Side-chain changes in a minibinder against an Actinomycetes cupin

The target is a cupin from Actinomycetes, possibly one domain of the full protein: MAKLSKDDETARVERMTGYEGRYREADGYTIAFEKFEEGGDFTPFYQGLPDDLCQSHHWGYVVRGRLIMHTPAGDEIVEAGEAYYTAPGHTDELDPGTELVEFSPTDELARTLAVVAQNLASDAS

The starting design is a 65-residue minibinder: QRKLTPRELKFNVYVGFGRQAKIGSFLVENPGFSDKELDDYIASDDFSKAVAIAKRAIQSHLDRQ

Predicted complex (target, then binder):
């Protein structure tokens, strides 16, 4: 059994002014609690993935704010108080003040993130 | 806490994303990693250098908006 809270002292924490992420891996899944003071559209960073979209499965719950998933069929909006599932083939945007918890297969998420890392390394040149 | 401008806050959000991206790259390259191996990577000079490069790329994105 594994669990994570937004105040868990034993979890990996990424913290800077305006952002906090807490992460735990269990049984091939990554659990992430995230808090964003500002929002942003992350779509530009997904270039180079199949169809320029994240191919990970995600399950989550929006605690506060709003999550916008951009898909080829249009935008899907997740309001505070809603649980969600996101199929492969999306990018994401967040309203300011959004808090959420999200569950993703670790290997699928890492594959998306590795391409994002290449973009952030290439753009510096 | 100190008030940052919306641009500074957005920069920090994207830097958080960029740090997660570099962690994802490590996970792809090191399947079966331990918590200690991940912690050691995050504390490494290689990670700090990768984050510095990512910050430049993020700054360029923000300058184009």

Binder helix 1 supplies most of the interface, meeting target strand residues E14, M16, Y23 and F36, the loops at T17 and E37 to D41, and a largely hydrophobic helical surface that includes F42, F45, Y46, A110 and V116. Binder helix 2 rests against target R12, while helix 3 meets target P44, F45, L120 and A121. All the structures and binding effects here come from calculation, not experiment. Each round makes one change to the working design, meaning the best variant up to that point.

Round 1. Should the binder carry L9Q, its predicted affinity falls sharply. In helix 1, L9 lies against target loop residues T17, E37 and E38, whereas glutamine keeps only E38. Polar as those neighbours are, they probably present a carbon surface that a leucine covers well. L9 stays.

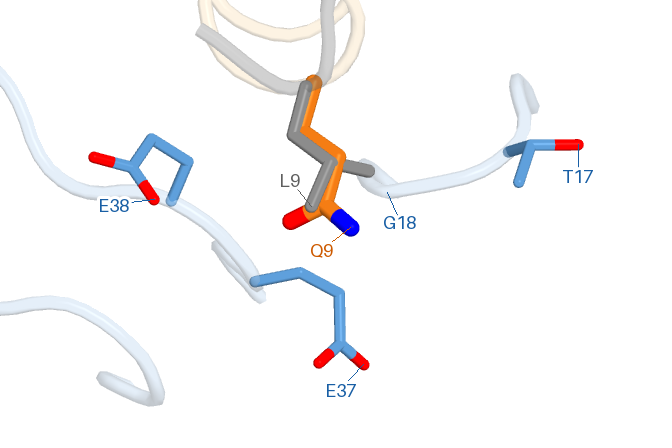
L9Q beside target T17, G18, E37 and E38, with the old side chain gray, the new one orange and target residues blue. In every panel, a dashed line is a polar contact in that particular model; a bond that most other predictions lack is treated as absent in the text.

Round 2. For S60K, the call is improved binding in the model. The serine, in helix 3, has no steady partner, but lysine hydrogen-bonds to the backbone of target D123 and S125. Binder R56 and A57 also gain target A124, and binder V28 gains target R111, though binder I42 eases off target R12. The longer side chain seems to secure the end of the target chain, and K60 joins the working design.

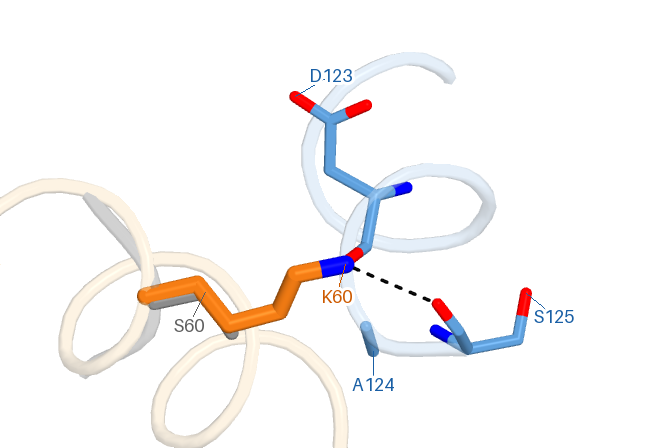
S60K with target D123, A124 and S125.

Round 3. The computed effect of L9V is a large drop in target engagement. With valine in place of the leucine that spans target T17, E37 and E38, the binder has no reliable placement. Taken with glutamine, this suggests that the position needs both hydrophobicity and reach, so L9 is kept.

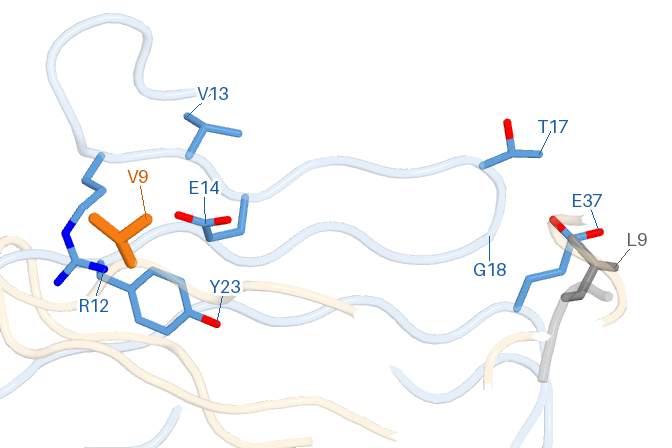
L9V laid onto the earlier design's pose, with target residues including T17, E37 and E38.

Round 4. The way I see it, G16D is a heavy loss for predicted binding. This helix 1 glycine just grazes target M16 and Y19, and the aspartate variant yields no trustworthy complex. There is probably little room here for a side chain, particularly a charged one that must shed water. The glycine remains.

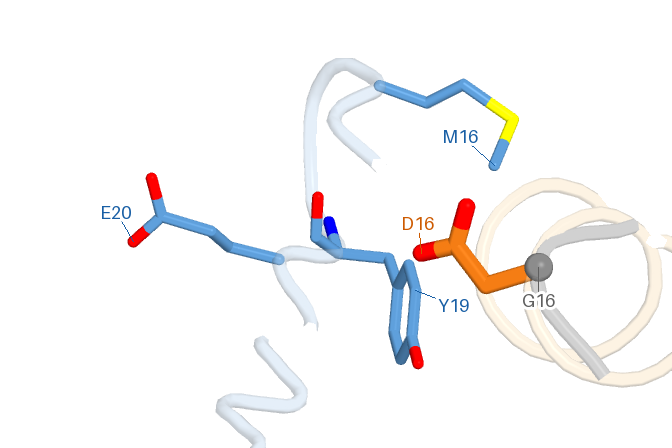
G16D laid onto the earlier design's pose, near target M16, Y19 and E20.

Round 5. With F17L, the binder's affinity is expected to fall steeply. From helix 1, F17 nestles among target F42, F45, Y46 and V116; with leucine, the binding arrangement becomes uncertain. I infer that this aromatic cluster needs the size and flat face of a ring, and the working design keeps F17.

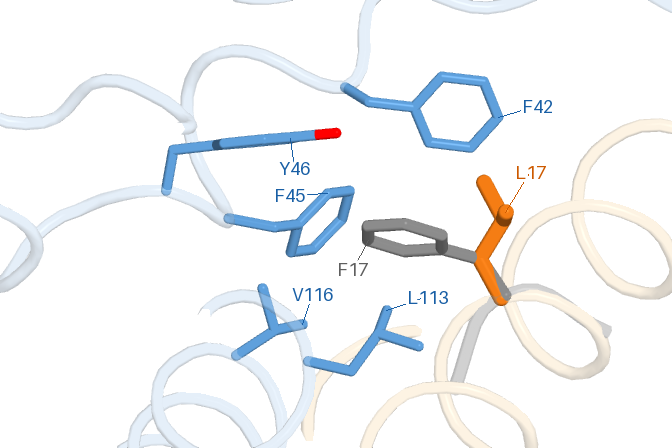
F17L laid onto the earlier design's pose, among target F42, F45, Y46, L113 and V116.

Round 6. For S25N, the prediction is essentially unchanged binding. Serine and asparagine both rest on target A114 from helix 1, and the amide finds no new partner. S25 is retained.

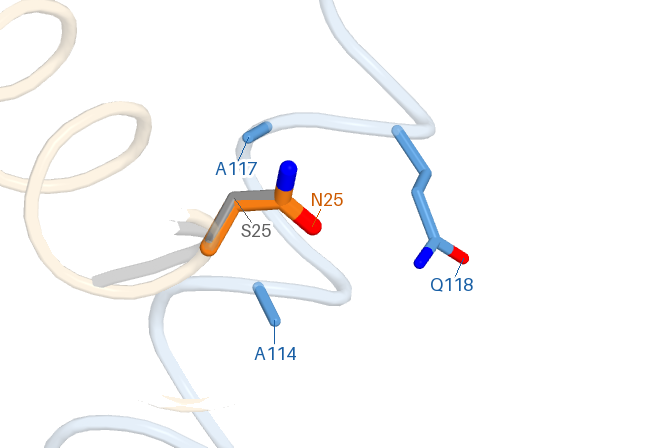
S25N with target A114, A117 and Q118.

Round 7. S25L leaves modelled target engagement comparable to that of the working design. Leucine keeps target A114 and adds A117, but binder V13 loses target E38 and binder V28 loses target R111. These shifts may cancel, or the position may simply be permissive, since three quite different side chains fare alike. The change is not carried forward.

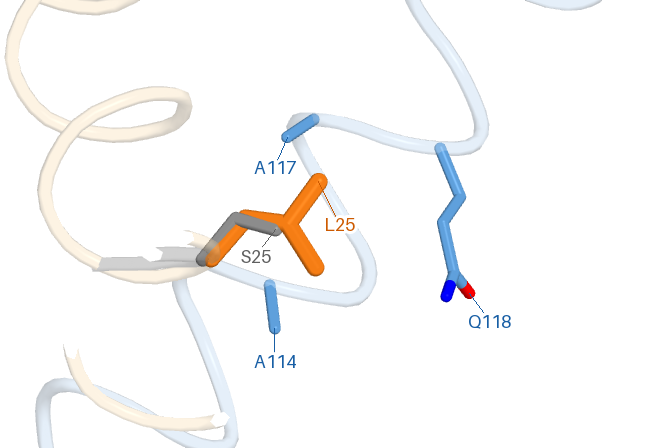
S25L with target A114, A117 and Q118.

Round 8. I read G24L as a major loss for computed binding. G24, in helix 1, lightly brushes target A110, L113 and A114, and the leucine variant cannot be placed with confidence. Glycine likely lets the binder and target helices approach closely, where a bulky group would wedge them apart. G24 stays.

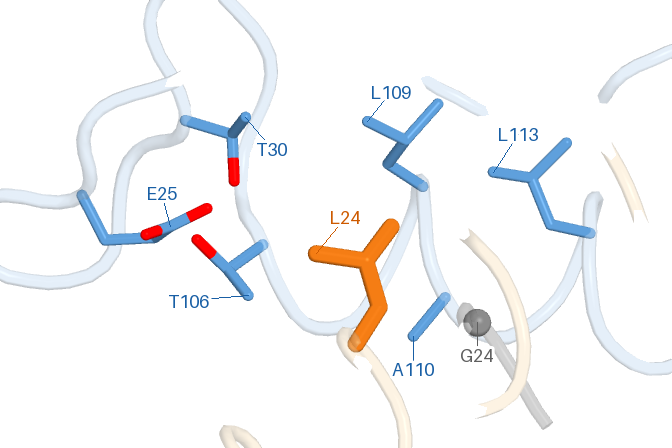
G24L with target residues including T106, L109, A110 and L113.

Round 9. Give the binder I53K and its predicted affinity drops a long way. I53, in helix 3, sits against target A121, while the lysine variant settles into no convincing complex. A charge presumably suits this small nonpolar contact poorly, although the isoleucine could also be supporting the binder's own fold. I53 is kept.

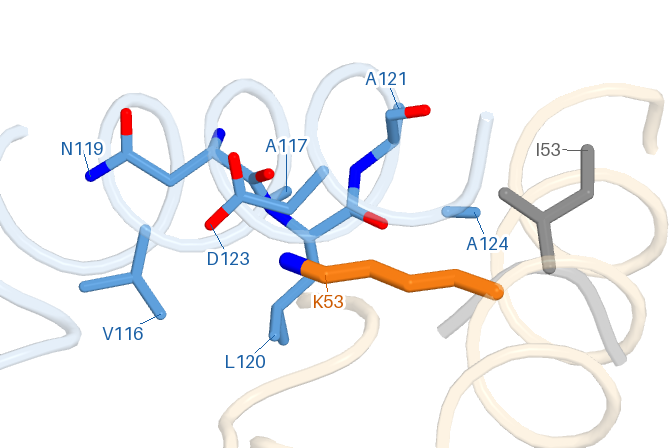
I53K laid onto the earlier design's pose, with target residues including A117, L120, A121 and A124.

Round 10. For I42E, the computed verdict is greatly weakened binding. In the working design, this helix 2 isoleucine only skims target R12 and E14, yet glutamate leaves the binder without a dependable position. Such light contacts do not explain so large an effect; repulsion from target E14 or disturbed packing within the binder are possibilities. I42 remains.

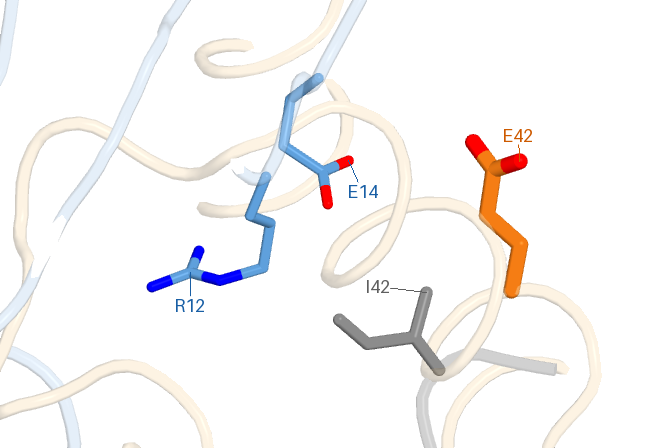
I42E laid onto the earlier design's pose, beside target R12 and E14.

Round 11. The predicted effect of Q20L is much reduced target engagement. Q20, in helix 1, leans on target Y23, and leucine keeps that contact while adding target L113. The contacts alone do not account for the loss, but the neutral amide may suit a partly polar spot beside the tyrosine. Q20 stays.

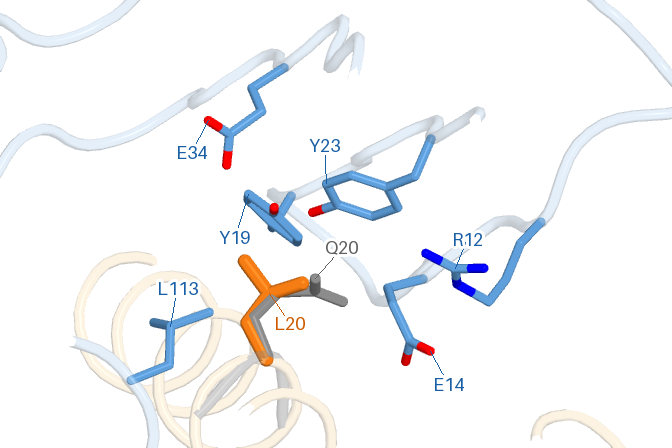
Q20L with target residues including E14, Y19, Y23 and L113.

Round 12. To my eye, L27M is a gain for modelled binding. Both side chains meet target A110 from helix 1, and the difference appears elsewhere, as binder I42 regains its packing against target R12. The flexible, unbranched methionine may let helix 2 seat more closely. M27 joins K60 in the working design.

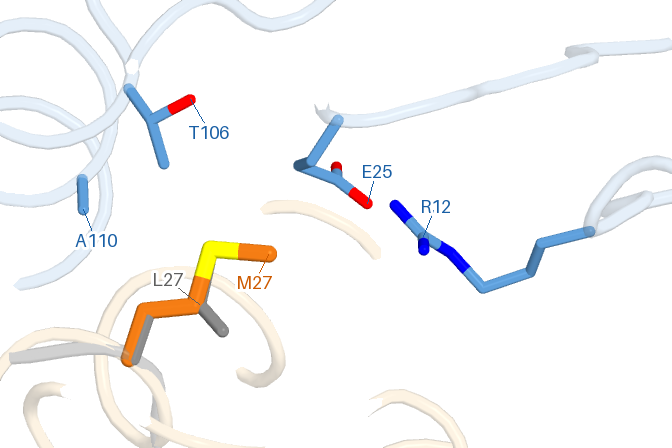
L27M with target R12, E25, T106 and A110.

Round 13. Should the binder carry Y14N, its expected affinity falls markedly. Y14, in helix 1, covers target G40, F42 and F45 and hydrogen-bonds to the backbone of target D41. Asparagine retains only F45; binder F17 also loses target Y46, and binder V28 loses target A114. A short amide apparently cannot replace a ring that both packs broadly and holds a hydroxyl at a distance, so Y14 is kept.

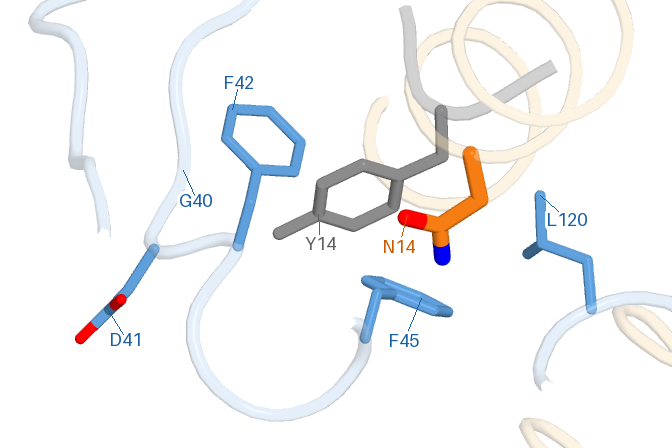
Y14N with target G40, D41, F42, F45 and L120.

Round 14. For Q20R, the call is far weaker predicted binding. Glutamine's contact with target Y23 gives way to a complex too uncertain to interpret. Since leucine also fares badly, the site seems to prefer a polar, uncharged side chain of moderate size. Q20 again stays.

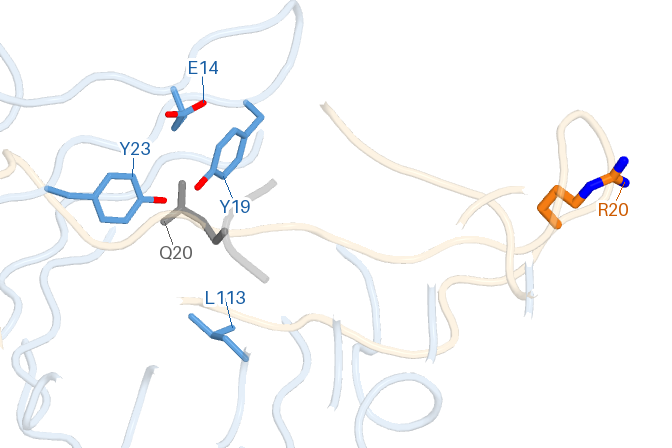
Q20R laid onto the earlier design's pose, near target E14, Y19, Y23 and L113.

Round 15. A21M sharply reduces computed target engagement. The alanine methyl, on helix 1, fits against target V116 and A117, and with methionine no credible binding mode emerges. As at binder position 24, the helices probably lie too close for a large side chain. A21 is retained.

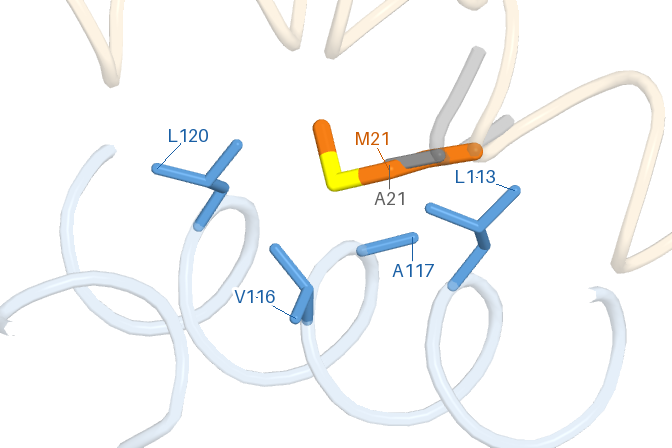
A21M with target L113, V116, A117 and L120.

Round 16. As I see it, K22I is a gain for predicted binding. Lysine and isoleucine alike make only glancing contact with target A117 from helix 1, but the neighbouring binder A21 now also reaches target L113. The benefit looks indirect, perhaps through how the helix sits within the binder, and the contacts do not settle the cause. I22 is carried forward.

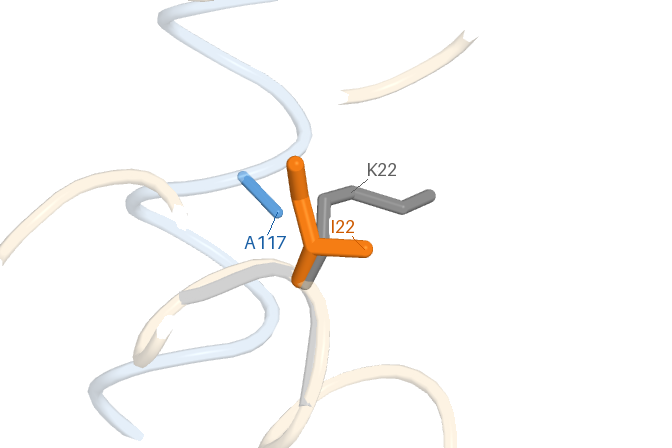
K22I beside target A117.

The best design overall carries K22I/L27M/S60K. Its interface is modelled with confidence, and it ranks far above the start in predicted binding: QRKLTPRELKFNVYVGFGRQAIIGSFMVENPGFSDKELDDYIASDDFSKAVAIAKRAIQKHLDRQ

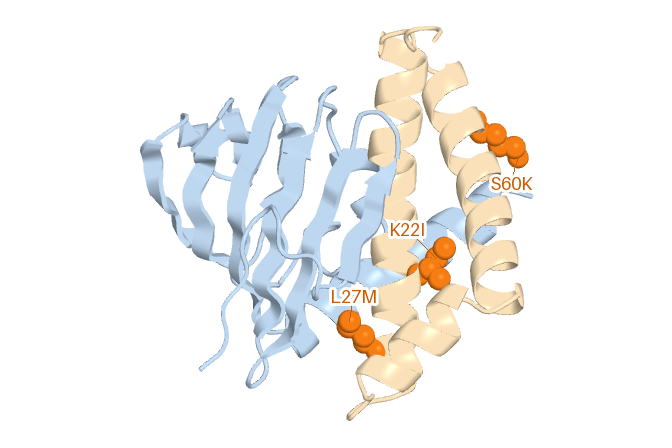
The whole final complex, with the target pale blue, the binder pale orange and the K22I/L27M/S60K side chains as orange spheres.

For this target, the predictions favor an interface carried by binder helix 1. Aromatic Y14 and F17 serve the target patch around F42 and F45, L9 spans the target loops at T17, E37 and E38, and a neutral, polar Q20 sits beside target Y23. Binder positions 16, 21 and 24 do best small, whereas position 25 accepts serine, asparagine or leucine about equally.

Around that core, the predictions favor isoleucine at binder positions 22, 42 and 53, methionine at 27, and a lysine at 60 that reaches the target backbone from D123 to S125. They argue against shortening L9 or making it polar, removing either aromatic ring, replacing Q20 with leucine or arginine, adding bulk at 21 or 24, and introducing an acid at 16 or 42 or a lysine at 53.